The binder covered a largely loop-built surface on a bacterial nucleotidyltransferase domain-containing protein. One target loop offered proline, leucine and tyrosine side chains along with open backbone groups, another supplied a histidine, and charged residues lay around them. Every structure and binding outcome here came from computation, with no experiment behind it.

Target: MSAVSTTQLASRPAEVVREVARLAKEIFGQDVEVLWFGSWPRERARPHSDLDVAISAGRPIPPDKMGLLRDAVGEVPTLYEVDLVDLHAVGDRLKTEILRHGVRL

Starting minibinder, 79 residues: SEEEKVQLIYDEFLEIKKDVAGDPKMLFDLTEKTLKFIGKTSSNVEILIKYGDKIFALVAGLSSEYISKLEELFFRIIN

Folding the sequences together gives this model.
């Protein structure tokens, strides 16, 4: 019973982050990596938890390009807040944790 | 379909509401966001009224000030 409900709700956050990944690849190129990290893929999320998504373009993303992605993501029809992170602009500890445990999209 | 997309937003509202219903400001903010996205998702007045009625029933315990603000917003969405 709970597995059916959990599967549908987990499917919606997964659908949202997959759309974010599609938009990121559209803006930055098909060879960028997009990683879903944080509480949701670790199954520790509360219903109002943010969707944490990291972009790896091999180098820091220019702010104007990140802004284009933020604008595009803002048009996705969801109540979930999407927190976008440039993997090459975070500290080494967080970067290592994202690379080790993040779900590649 | 347009109504299926509205239903997805409504289902997200129900799920997130489980966490925030005990905090009037958070519930207001969630409800405001939900109404805005439903209005952005559909221009069909019958769909908007159907889901608006369901949402307002679920938040009837909010203060009259919050309800008035949400009603003003909703009237702008459907008009």
């Amino acid at each position: 019973m709970s597995a059916v409900s959990t599967t549908q709700l987990a499917s919606r956050p997964a659908e949202v982050v997959r759309e974010v990944a599609r938009l990121a690849k559209e803006i930055f190129g098909q060879d960028v990596e997009v990683l879903w990290f944080g509480s949701w893929p670790r199954e520790r999320a509360r219903p109002h938890s943010d969707l944490d998504v990291a972009i790896s373009a091999g180098r820091p993303i220019p702010p104007d390009k990140m802004g284009l992605l933020r604008d595009a993501v803002g048009e996705v029809p969801t109540l979930y807040e999407v927190d976008l992170v440039d993997l090459h602009a975070v500290g080494d500890r967080l970067k290592t944790e994202i690379l080790r445990h993040g779900v590649r999209l | 379909s347009e109504e299926e997309k509205v239903q997805l937003i409504y289902d997200e509202f129900l799920e997130i509401k489980k966490d925030v219903a005990g905090d009037p400001k958070m519930l207001f903010d969630l409800t405001e966001k939900t109404l805005k996205f439903i209005g952005k998702t559909s221009s069909n007045v019958e769909i908007l009224i159907k889901y608006g009625d369901k949402i307002f029933a679920l938040v009837a315990g909010l203060s009259s000030e919050y309800i008035s603000k949400l009603e003003e917003l909703f009237f702008r969405i459907i008009n």

On the binder's first helix, E12 formed a salt bridge with target R12, hydrogen-bonded to target T78 and the L79 backbone, and lay against target Y80. Binder I9 and I16 surrounded target L79, together with K33 and T34 from the second helix. This design was the first running best.

## Mutant 1

E12H with F37Q was strongly disfavored by the calculation. No reliable complex emerged. Histidine lacks the negative charge that paired with target R12, and glutamine lacks the ring that rested on target P77, so either loss could have contributed.

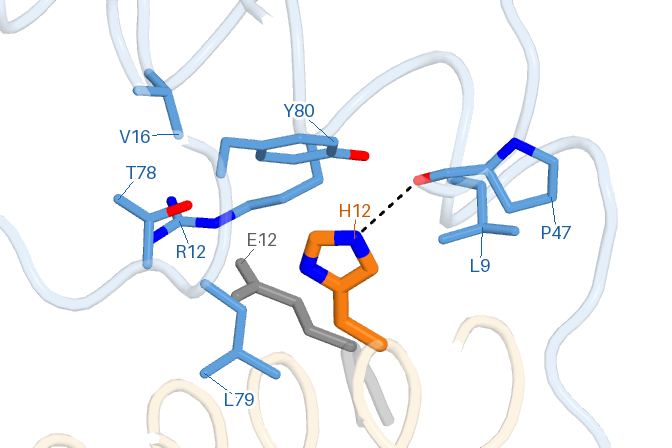
E12H near target R12, T78 and L79, with the old side chain gray, the new one orange and target residues blue. Throughout, dashed lines are the polar contacts of just the one model drawn; the text counts only contacts that most of the models share.

## Mutant 2

E12Q and I16L underperformed badly in silico, leaving the binder's placement uncertain. Glutamine resembles glutamate but cannot form the salt bridge to target R12. Leucine also altered the branching of a side chain that had fitted against target H48, L79 and Y80.

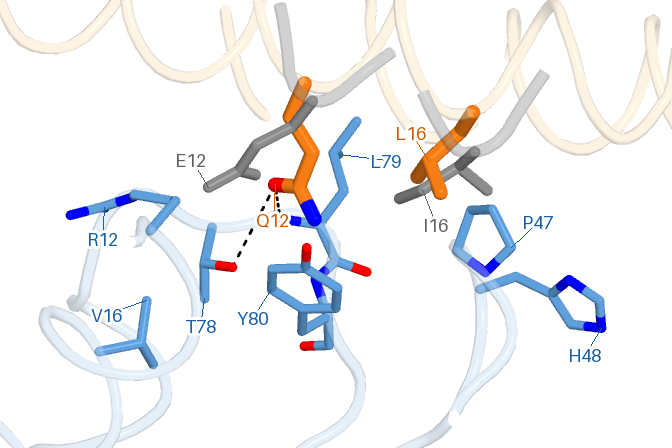
E12Q and I16L beside target R12, H48, L79 and Y80.

## Mutant 3

Together, E15R, V20T and K40Y were predicted to be harmful. Binder R15 traded contact with target L9 and P47 for a hydrogen bond to target Y80. That apparently did not repay the losses, as binder T20 no longer held target H48 and Y40 gave up the salt bridge to target E75.

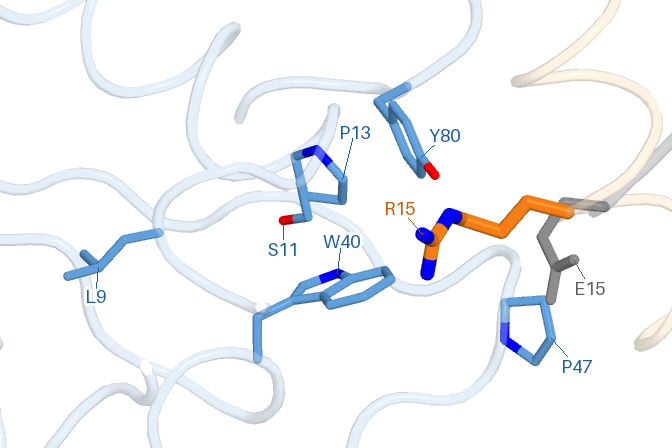
E15R among target L9, P47 and Y80.

## Mutant 4

The calculation disfavored D19L with K33Y. Binder D19 had paired with target R46 and hydrogen-bonded to H48, while binder K33 had paired with target E81 and bonded to the L79 backbone. The replacements kept none of these polar links, and the tyrosine's packing against target H48 and L79 seemed a poor substitute.

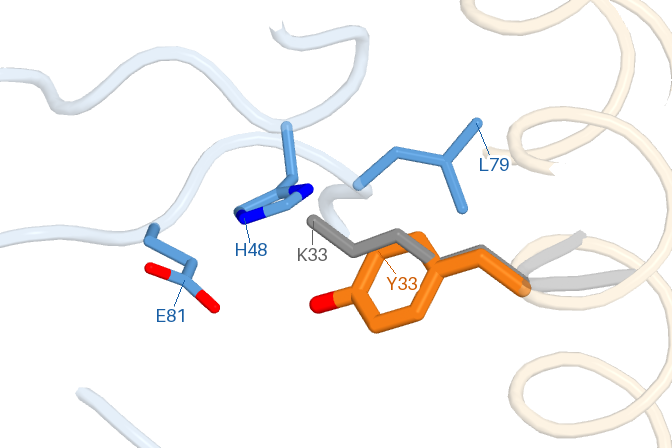
K33Y near target H48, L79 and E81, with the old binder superimposed on the new pose.

## Mutant 5

I9W plus V20L was predicted to be very harmful. The model could not settle on a binding arrangement. Tryptophan may have been too bulky beside target L79, although the leucine introduced near target H48 could also have mattered.

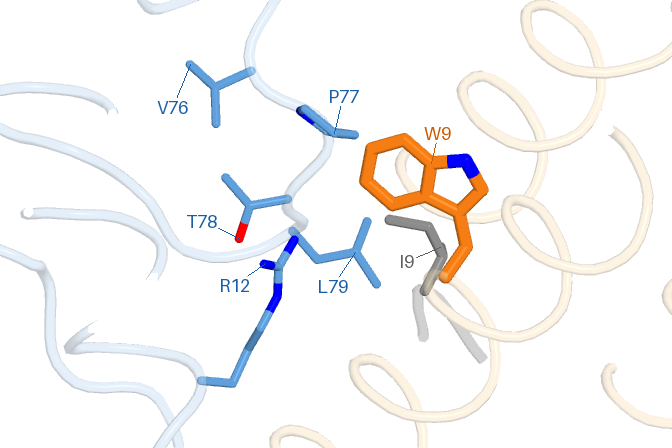
I9W beside target P77, T78 and L79.

## Mutant 6

F37E with S68R was strongly favored by the calculation, and both changes entered the running best. On the second helix, F37 had rested on target P77, whereas E37 lay against target T78 and L79. Binder K5 now met target P77, binder L8 met target R12, and binder K40 exchanged its salt bridge for a hydrogen bond to the target G74 backbone.

Removing the ring may have let the helices seat more closely. Binder R68, on the fourth helix, made no lasting target contact, but neither change was tested alone.

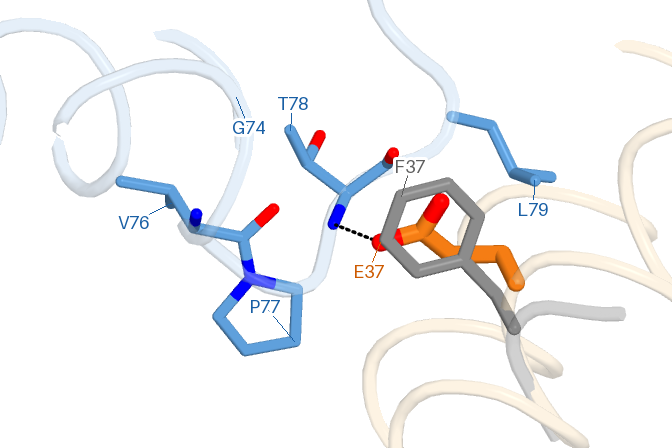
F37E alongside target P77, T78 and L79.

## Mutant 7

E12K and E37Q greatly underperformed the new running best in silico. No dependable pose was found. Lysine placed a positive charge where glutamate had faced target R12, making repulsion a plausible cause, though the glutamine's effect could not be separated.

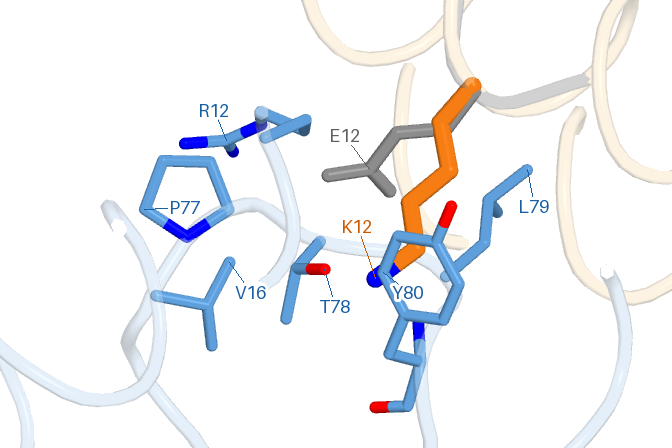
E12K near target R12, T78 and L79, with the mutant overlaid on the earlier pose.

## Mutant 8

The pair L8H and I9Y was heavily disfavored by the calculation. Binder H8 still touched target R12, and binder Y9 reached target T78 as well as P77 and L79. However, binder D19, V20 and E37 lost packing with target R46, H48 and T78, respectively, suggesting that the larger ring nudged the helices out of place.

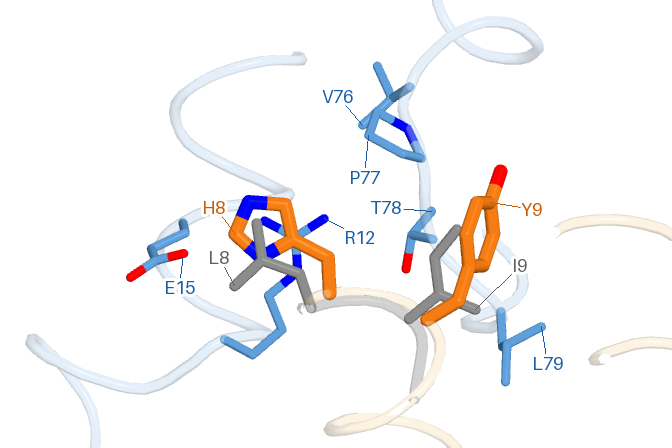
I9Y and L8H beside target R12, P77, T78 and L79.

## Mutant 9

M26Q with E37K was predicted to be harmless but offered no clear gain, so neither was kept. Binder K37 added hydrogen bonds to the backbone of target G74 and V76, and binder K40 regained its salt bridge. Reduced contact between binder Q26 and target H48, and between binder D19 and target R46, may have offset these additions.

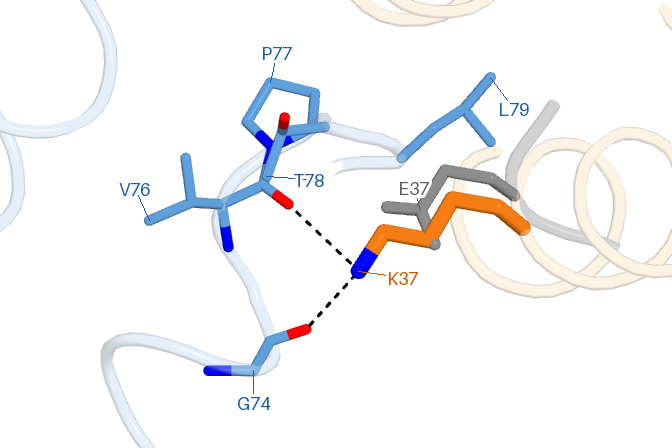
E37K near target G74, V76, T78 and L79.

## Mutant 10

K5Y, E12D and K33S underperformed by a wide margin in silico. Binder Y5 stayed on target P77, and D12 kept its polar bonds but no longer packed against target R12 or T78. Binder S33 lost both the bridge to target E81 and the bond to the L79 backbone. Side-chain reach probably mattered alongside charge.

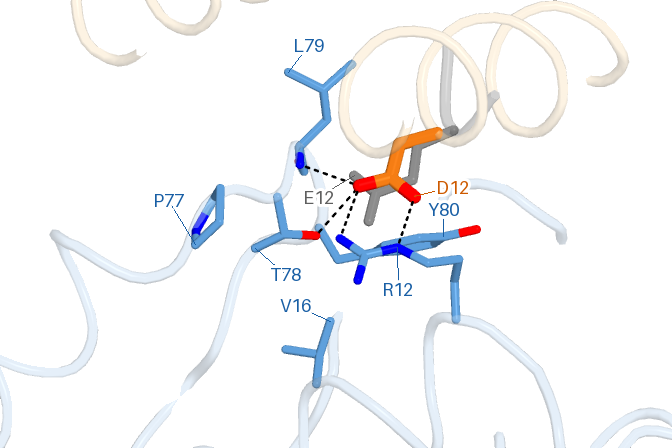
E12D among target R12, T78, L79 and Y80.

## Mutant 11

Combining E12K with F13P was predicted to be severely harmful, and gave no trustworthy complex. The charge facing target R12 was again reversed. Binder F13 had only grazed target L79, but proline lacks a backbone amide hydrogen and could have disrupted the first helix.

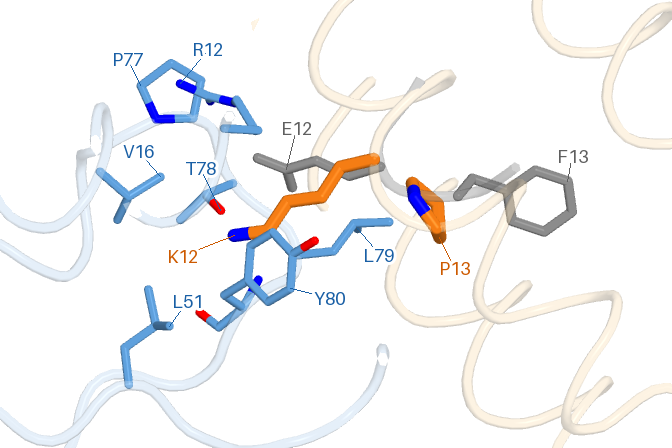
E12K and F13P near target R12 and L79, with the mutant placed on the earlier pose.

## Mutant 12

The calculation strongly disfavored I9R, K33E and E37R together. It could not place the binder with confidence. Binder R9 brought charge to a nonpolar contact with target P77 and L79, while binder E33 would be expected to repel target E81. The role of binder R37 remained unclear.

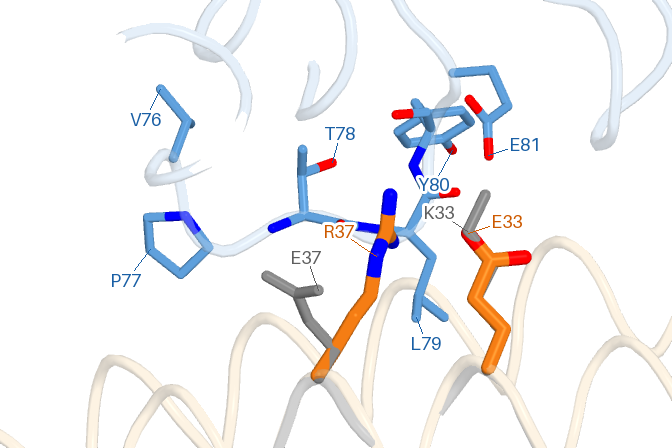
K33E and E37R near target T78, L79 and E81, with the mutant superimposed on the earlier pose.

## Mutant 13

With I9A, I16M and D19Q, the binder underperformed sharply in silico. Its bound position was unresolved. Alanine offered less surface to target P77 and L79, methionine added flexibility beside target Y80, and glutamine removed the charge facing target R46. Any of these could have contributed.

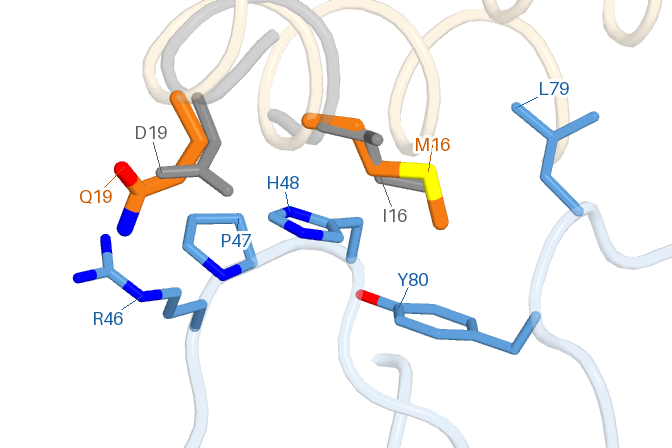
I16M and D19Q beside target R46, H48, L79 and Y80.

## Mutant 14

The changes I16Y, D19Y and T34L were predicted to be harmful. Binder Y16 added contact with target P47, and binder L34 remained against target L79. Binder Y19, however, lost the salt bridge to target R46 and the hydrogen bond to target H48, which also slipped away from binder V20. These losses may have outweighed the added packing.

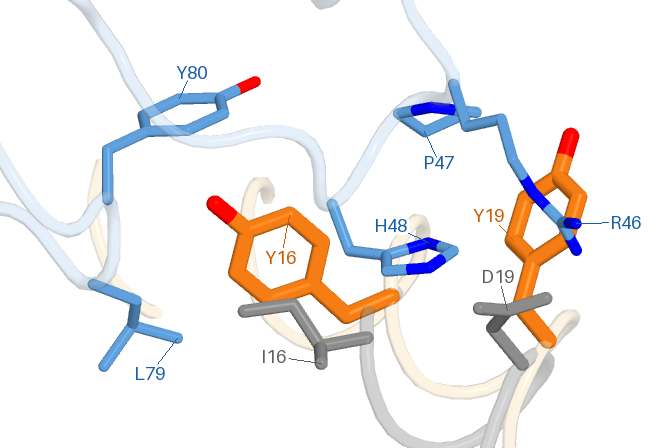
I16Y and D19Y near target R46, P47, H48 and Y80.

## Mutant 15

I16W, E37K and G61S outperformed the running best in silico, and all were carried forward. Binder W16 presented a broad ring to target H48, L79 and Y80, while binder K37 donated hydrogen bonds to the backbone of target G74 and V76. Binder S61, in a loop, had no stable target contact, and binder D19 lost its bridge to target R46.

Because E37K had brought no net gain alongside M26Q, tryptophan was a plausible contributor, though its effect was never isolated.

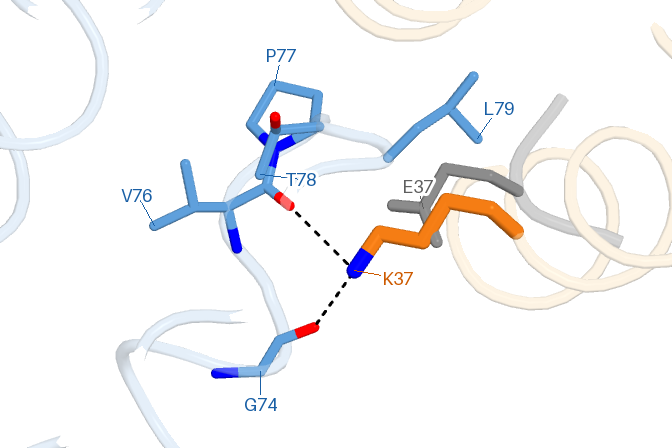
E37K alongside target G74, V76, T78 and L79.

## Mutant 16

E12D with F13R was strongly disfavored by the calculation. Binder D12 retained its polar bonds and lost only its packing against target T78, while binder R13 brushed target L79 as phenylalanine had. These small differences did not explain so large a decline.

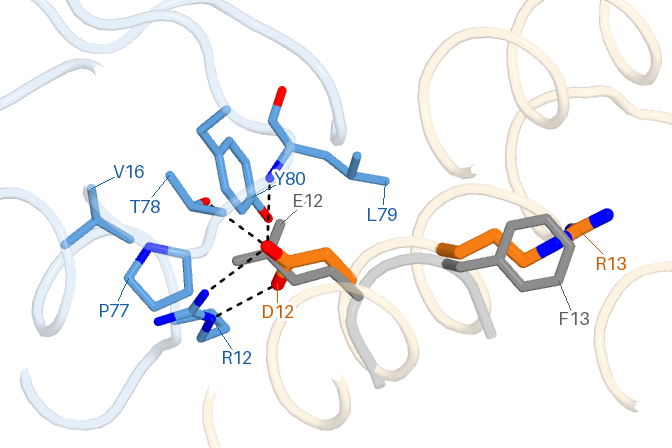
E12D and F13R near target R12, T78, L79 and Y80.

## Mutant 17

K5W and I9F were predicted to be highly harmful. Both rings touched target P77, and binder W16 gained hydrogen bonds to target Y80 and the P47 backbone. Yet binder K37 lost its bonds to target G74 and V76. Like tyrosine before it, binder F9 extended to target T78 and may have shifted the fit.

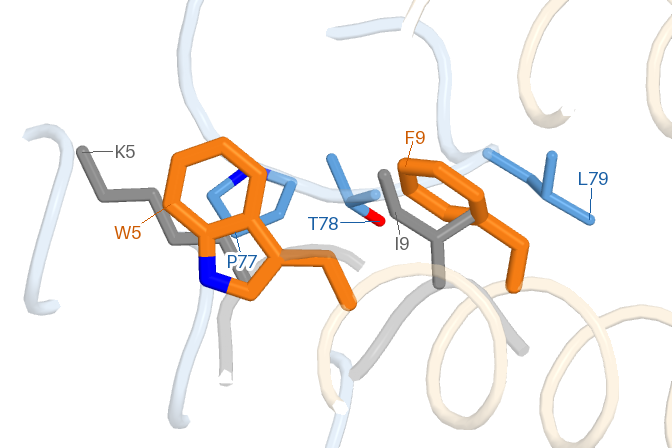
I9F and K5W against target P77, T78 and L79.

## The resulting design

Mutant 15 was the best overall and far outperformed the starting design in silico. It carried I16W, F37K, G61S and S68R relative to the start.

Final binder: SEEEKVQLIYDEFLEWKKDVAGDPKMLFDLTEKTLKKIGKTSSNVEILIKYGDKIFALVASLSSEYIRKLEELFFRIIN

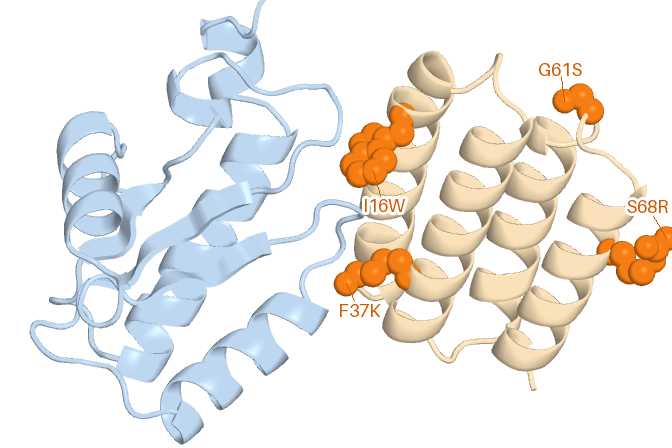
The final complex, with the target pale blue, the binder pale orange and side chains that differ from the start as orange spheres.

## What the predictions favored

The predictions favored a binder that enclosed target L79 and hydrogen-bonded to its loop. Glutamate at binder position 12 supplied both charge and reach toward target R12, T78 and L79. Every mutant replacing it fared far worse, although each carried other changes. Lysine at binder position 33 suited target E81 and the L79 backbone, and aspartate at binder position 19 maintained a hydrogen bond to target H48.

Binder position 9 did best as isoleucine, whereas position 16 accommodated tryptophan. Position 37 accepted glutamate or lysine, suggesting that a flexible polar chain mattered more than the sign of its charge. Binder K5 and L8 completed the packing against target P77 and R12.

The combinations to avoid, by these predictions, were those that put an aromatic ring, arginine or alanine at binder position 9, shortened, neutralized or reversed the charge of binder E12, removed the polar bonds of binder D19 or K33, or introduced proline into the first helix.